# Shaping a minibinder against an ArsR-type domain

The starting design is a helical minibinder of 82 residues. It sits against a largely hydrophobic face of its target, an HTH ArsR-type domain-containing protein from the Parcubacteria group.

Target: MSELCKQMAKMGKGLGNENRFTILQVLMKKPSTVGEISKKVELPQPSVSQHLKVLKEANLVENTRKGQEVLYKVNVSFMASLLKTLTTNLSNKNY

Starting design: SEEKEMLKIALQQAYLFILKKEDEPSEKFRKNEKKFFKARKEGDPKEAVKALIEMVKDQENGGSEEREEILELLEKLLKVLQ

This is the structural model for those sequences.
């Protein structure tokens, strides 16, 4: 399986859920803790933590420990490279 | 299909980058944002791309290299969809 195929599978799993898409919207604006995300998306913290685990496995988010806090942020460079790859592949199709 | 799923992902990613650059959304930006989500729900990718293009154009103060790259990508997608 090509690396692109693996990335597409992970991306689809990460973005296929509406709650995870909403969480990414929050994180695109500002790196945030689970508690901050939970308040903004109105989901329980355990649910947010589970979504963040899936997003992290898909390489869509990263975390950084800062003292007692864990901040999550979007992996912007990864998403940018995939957007360019997706657009190139779609442009090569006769849609 | 694979192409339909790839397109859905591309549009989601484009929206996220546009959102990242928006500090104070205008009413016009919000109107096109609603159009994007409506088109997405209705499975109308041509209208979704048009809405995204209008959102990027509304961000005229963001004449960054990133903005121009996103606009170029969206114009390519619109061309593929007609």

The binder's first helix makes most of the contacts, running from target Met8 and Leu86 toward target Phe21 and Met28. Its second helix meets target Glu18 and Phe21, and its fourth lies along the target's C-terminal helix. All structures and outcomes here come from computation, not experiment.

## 1. Gln13→Trp

How does Gln13→Trp stack up against the starting design on predicted binding?

Prediction: Behind it. Gln13, in the first helix, hydrogen-bonds to the backbone of target Met79 and rests against target Met79 and Leu83. The tryptophan variant cannot be placed reliably, perhaps because its rings are too bulky here.

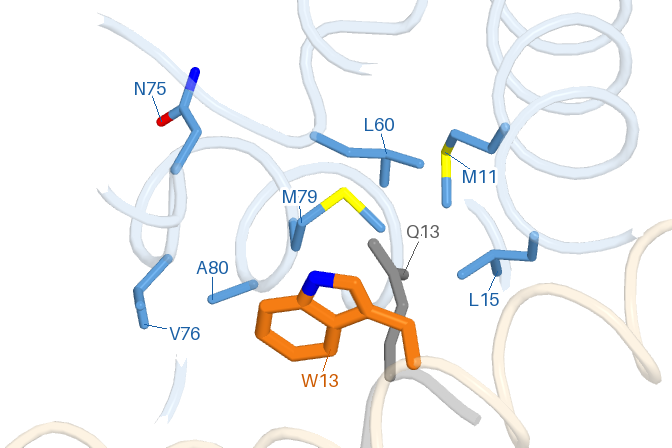
Gln13→Trp near target Met79, with the old side chain gray, the new one orange and target residues blue. Only one of the repeated predictions is pictured each time, with dashes for its possible hydrogen bonds; some don't hold up in repeat predictions, and the text doesn't count them.

## 2. Met6→Phe

How would Met6→Phe change the binder's modelled engagement with the target?

Prediction: It weakens it greatly. Met6 nestles among target Met8, Leu86, Asn89 and Leu90. With phenylalanine no dependable binding arrangement emerges, suggesting that a rigid ring cannot follow the contours a flexible methionine does.

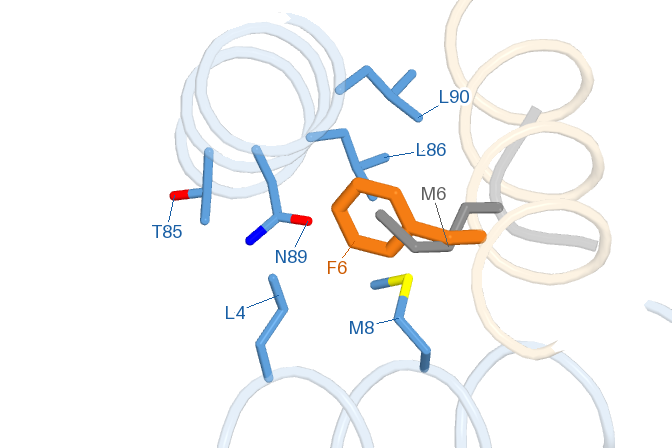
Met6→Phe near target Met8, Leu86 and Leu90.

## 3. Ala14→Leu

Is Ala14→Leu expected to make a stronger binder or a weaker one?

Prediction: A much weaker one. Ala14 only grazes target Leu83, and the leucine variant's placement is uncertain. There may be little room at this point on the first helix.

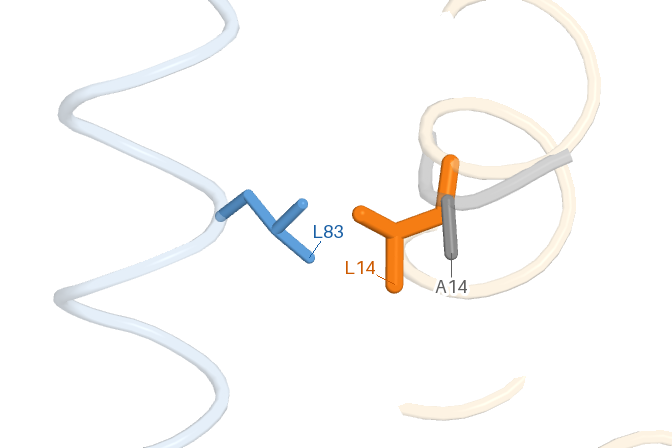
Ala14→Leu near target Leu83, with the variant overlaid on the earlier design's pose.

## 4. Gln13→Leu

Is the Gln13→Leu variant predicted to bind more strongly than the starting design?

Prediction: Yes, far more strongly. Leucine gives up the hydrogen bond but keeps target Met79 and Leu83 and adds target Leu82, while binder Val80 loses target Tyr95. This greasy patch seems to prefer a medium-sized hydrophobic side chain to either a polar amide or bulky tryptophan. The edit is kept.

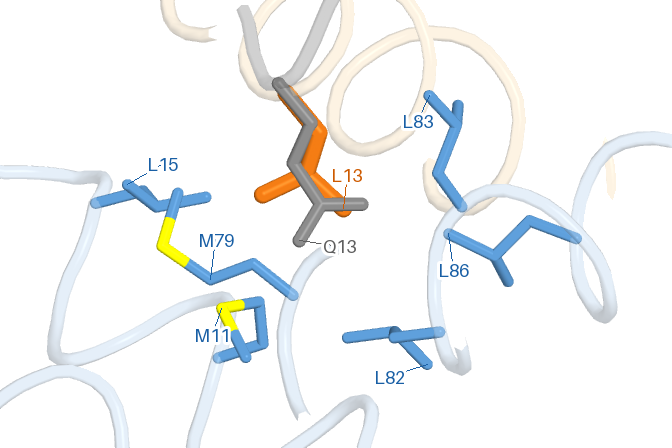
Gln13→Leu near target Met79, Leu82 and Leu83.

## 5. Lys20→Tyr

Should I expect Lys20→Tyr to leave binding intact, or change it?

Prediction: Change it, for the worse. In the loop after the first helix, tyrosine keeps lysine's contact with target Met28 and adds target Val76. Other contacts form too, but binder Leu16 loses target Gln25 and binder Arg40 loses its salt bridge to target Glu18, which may outweigh the gains.

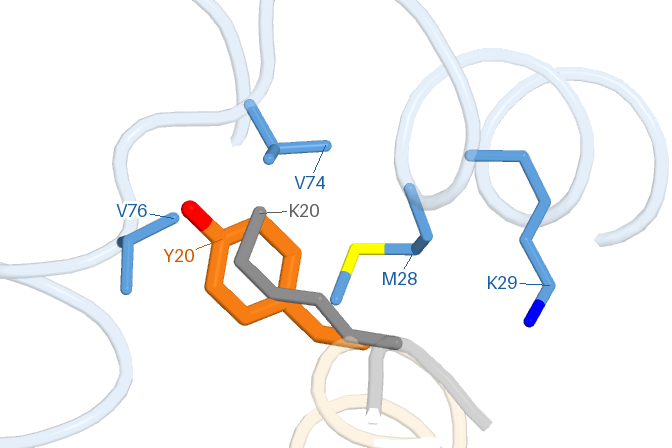
Lys20→Tyr near target Met28 and Val76.

## 6. Ile9→Met, Leu16→Gln, Glu22→Leu, Leu73→Phe

How does the variant with Ile9→Met, Leu16→Gln, Glu22→Leu and Leu73→Phe compare with the best design so far?

Prediction: Far behind it, with no trustworthy placement. All the replaced residues contact the target, so no single edit can be blamed. One suspect is polar glutamine replacing Leu16, which lies among target Phe21, Leu24, Met28 and Met79.

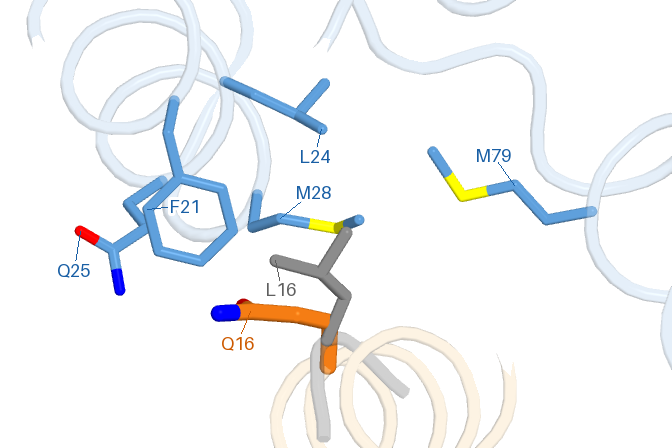
Leu16→Gln near target Phe21, Leu24, Met28 and Met79.

## 7. Ile9→His

What would Ile9→His do to modelled engagement with the target?

Prediction: It strengthens it. Isoleucine touches target Met8, Met11 and Leu86, whereas histidine keeps Met11 and turns to target Gly12 and Leu15. Binder Leu13 also picks up target Leu15 as binder Gln12 loses it. The flat ring may fit better beside the space a glycine leaves. The edit is kept.

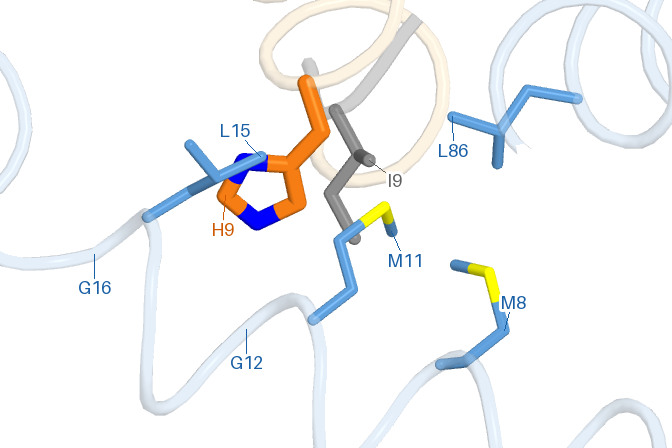
Ile9→His near target Met11, Gly12 and Leu15.

## 8. Glu2→Met

Which better describes the Glu2→Met variant in the model: a stronger binder or a weaker one?

Prediction: A stronger one. Glu2, at the start of the first helix, has no lasting contact, while methionine reaches target Leu4. That hydrophobic contact plausibly helps, although binder His9 loses target Gly12. The edit is kept.

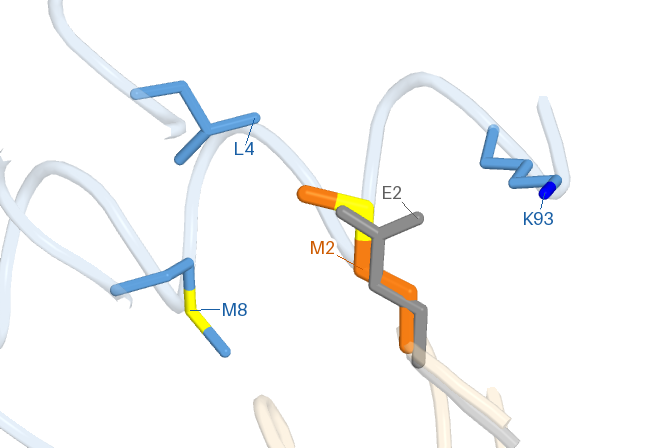
Glu2→Met near target Leu4 and Met8.

## 9. Glu3→Lys

Is Glu3→Lys predicted to bind more strongly than the best design so far?

Prediction: No, about equally. Reversing the charge removes a salt bridge to target Lys93 and leaves only a brush with target Leu90. That bridge apparently contributes little. Glu3 stays.

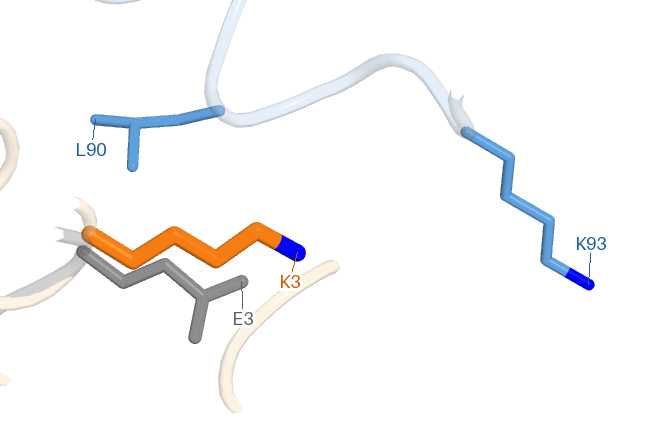
Glu3→Lys near target Leu90 and Lys93.

## 10. Lys20→Tyr

With His9 and Met2 in place, should I expect Lys20→Tyr to change binding?

Prediction: Yes, for the worse. Tyrosine touches only target Met28, as lysine does. Binder Leu19 gains target Lys29, but binder Met2 loses target Leu4 and binder Phe17 loses target Met28. The ring seems to unsettle other contacts without adding its own.

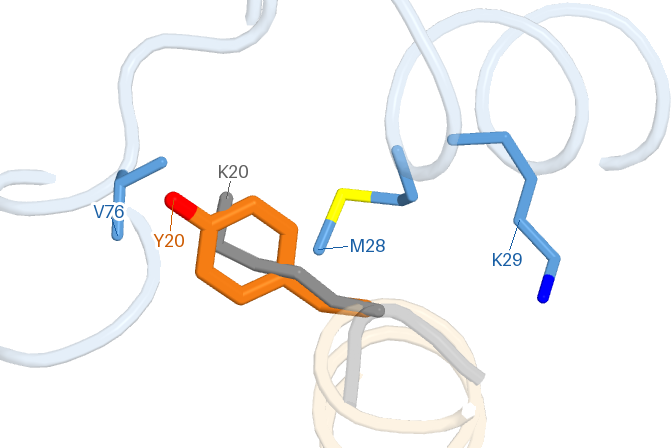
Lys20→Tyr near target Met28, Lys29 and Val76.

## 11. Glu5→Ala, Phe17→Leu, Leu19→Ile, Lys20→Tyr

How does the variant with Glu5→Ala, Phe17→Leu, Leu19→Ile and Lys20→Tyr stack up on predicted binding?

Prediction: Ahead of the best design so far. Leu17 keeps target Met79, Ala80 and Leu83 but releases target Met28 and Val76, which Tyr20 now covers along with target Val74. Ile19 lies against target Gln25, Met28 and Lys29, and Ala5, like the glutamate, only skims target Met8. A backbone hydrogen bond forms between binder Lys21 and target Met28, while that from binder Glu22 to target Lys29 disappears.

The smaller residue at 17 may make room for tyrosine, but no edit can be credited alone. All four are kept.

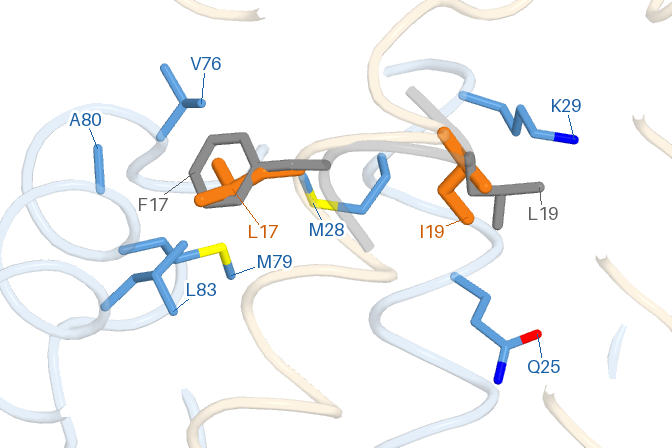
Phe17→Leu and Leu19→Ile near target Gln25, Met28, Met79 and Leu83.

## 12. Lys8→Arg

How would Lys8→Arg alter modelled engagement?

Prediction: It leaves it essentially unchanged. Although in the first helix, neither side chain holds a contact with the target, and the charge is the same. Lys8 stays.

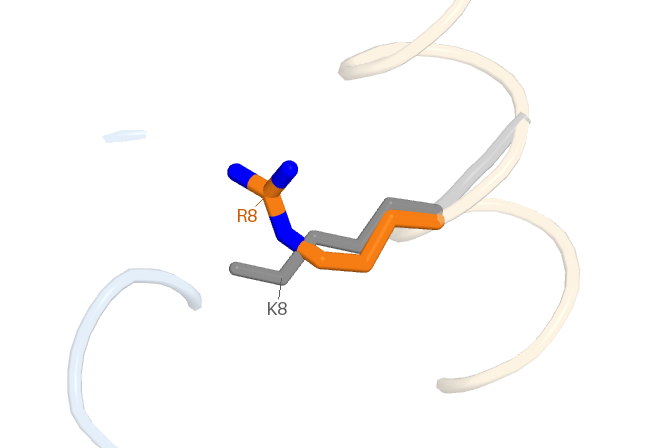
Lys8→Arg, with no target residue near enough to draw.

## 13. Leu77→Thr

Is the Leu77→Thr variant expected to be a stronger binder or a weaker one?

Prediction: A weaker one. Leu77, in the fourth helix, presses against target Thr87 and Leu90. Threonine hardly reaches Thr87, and binder Leu73 loses target Lys84. The shorter, more polar side chain probably leaves a gap.

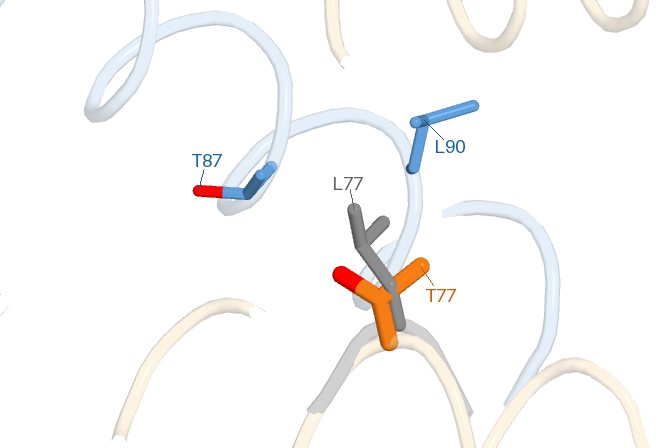
Leu77→Thr near target Thr87 and Leu90.

## 14. Met2→Val, Ala5→Leu, Tyr15→Ala, Arg40→Met

Is the variant with Met2→Val, Ala5→Leu, Tyr15→Ala and Arg40→Met predicted to bind more strongly?

Prediction: No, far more weakly. None of the new side chains maintains a contact. Met2 and Ala5 only skim the target in the best design so far, but Tyr15 covers target Phe21 and Gln25, and Arg40 touches Phe21 and pairs with target Glu18. Uncovering that patch is a likely cost, though the edits are not tested separately.

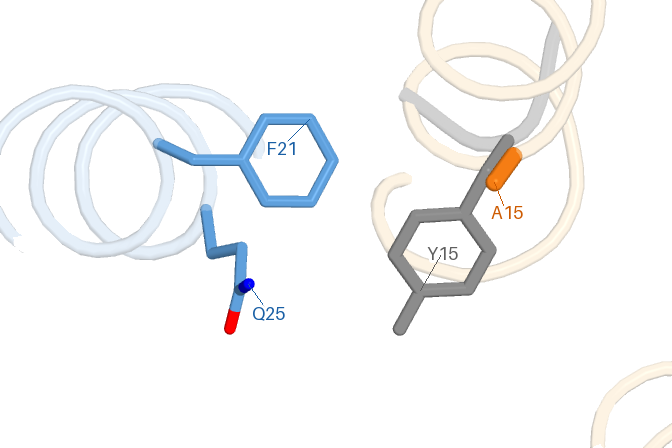
Tyr15→Ala near target Phe21 and Gln25.

## 15. Asp58→Thr

Should I expect Asp58→Thr to leave binding intact, or change it?

Prediction: Leave it intact. The position is in the third helix, where neither residue engages the target. Asp58 stays.

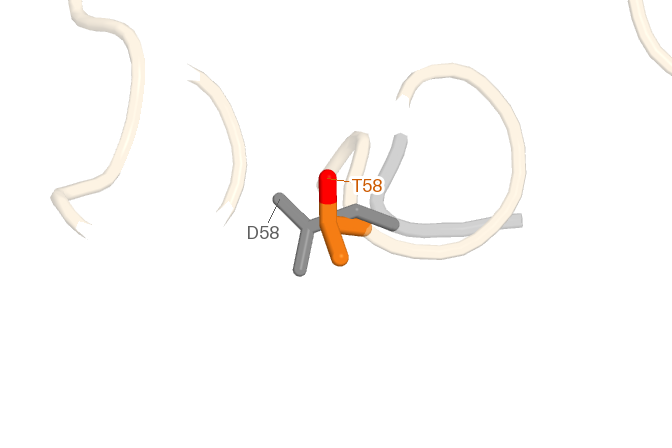
Asp58→Thr, with no target residue in range to draw.

## 16. Glu3→Lys

How does Glu3→Lys now compare with the best design so far on predicted binding?

Prediction: Roughly level. Glu3 by now has no salt bridge and merely grazes target Leu90. Lysine reaches target Tyr95, to no evident benefit, so Glu3 stays.

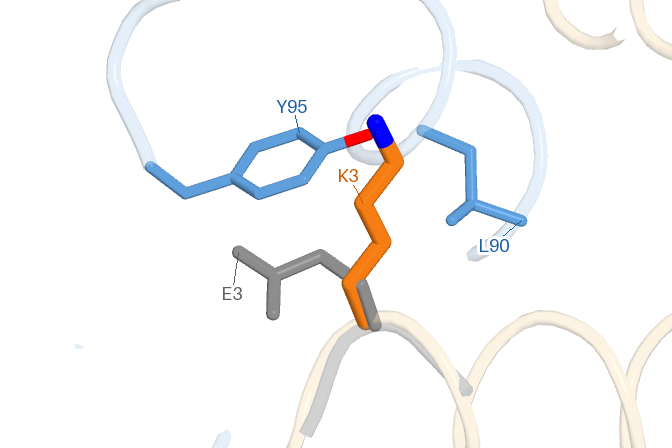
Glu3→Lys near target Leu90 and Tyr95.

## 17. Leu77→Asn

How would Leu77→Asn change modelled engagement with the target?

Prediction: It weakens it. Asparagine makes only glancing contact with target Thr87 and Leu90, where leucine sits snugly. As with threonine, the loss of hydrophobic bulk is the likely cause.

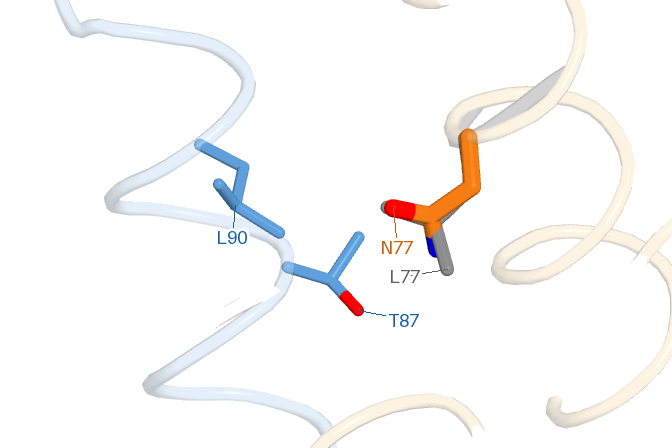
Leu77→Asn near target Thr87 and Leu90.

## What this target wants from a binder

The best design overall is variant 11, carrying Glu2→Met, Glu5→Ala, Ile9→His, Gln13→Leu, Phe17→Leu, Leu19→Ile and Lys20→Tyr. Its interface is confidently modelled, and it is predicted to bind far better than the start.

Final design: SMEKAMLKHALQLAYLLIIYKEDEPSEKFRKNEKKFFKARKEGDPKEAVKALIEMVKDQENGGSEEREEILELLEKLLKVLQ

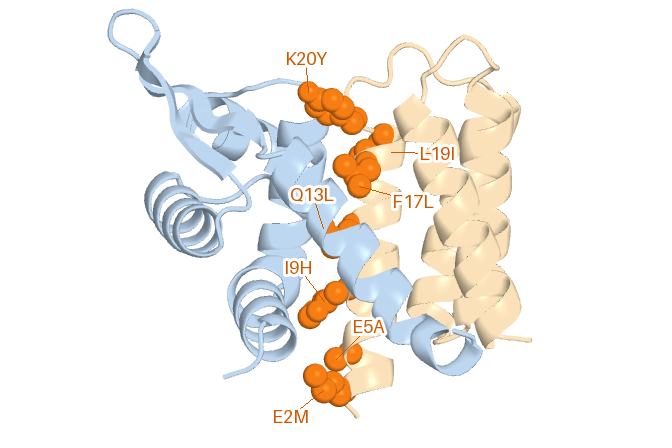
The whole final complex, with the target pale blue, the binder pale orange and side chains that differ from the start as orange spheres.

The predictions favor a first helix with closely fitted hydrophobic side chains: flexible Met6 by target Leu86 and Leu90, Leu13 against target Met79, Leu82 and Leu83, and small Ala14 beside it. They also favor His9 by target Met11 and Leu15, and Met2, though its contact becomes marginal. Leu77 lets the fourth helix cover target Thr87 and Leu90.

Around target Phe21, they favor keeping Tyr15, Leu16 and Arg40 with its salt bridge to target Glu18, although these are changed only in groups. Tyr20 is favored only alongside Ala5, Leu17 and Ile19. The edits tried at binder positions 3, 8 and 58 matter little.

The predictions argue against large rings at binder positions 6 and 13, leucine at 14, tyrosine at 20 on its own, and short polar side chains at 77.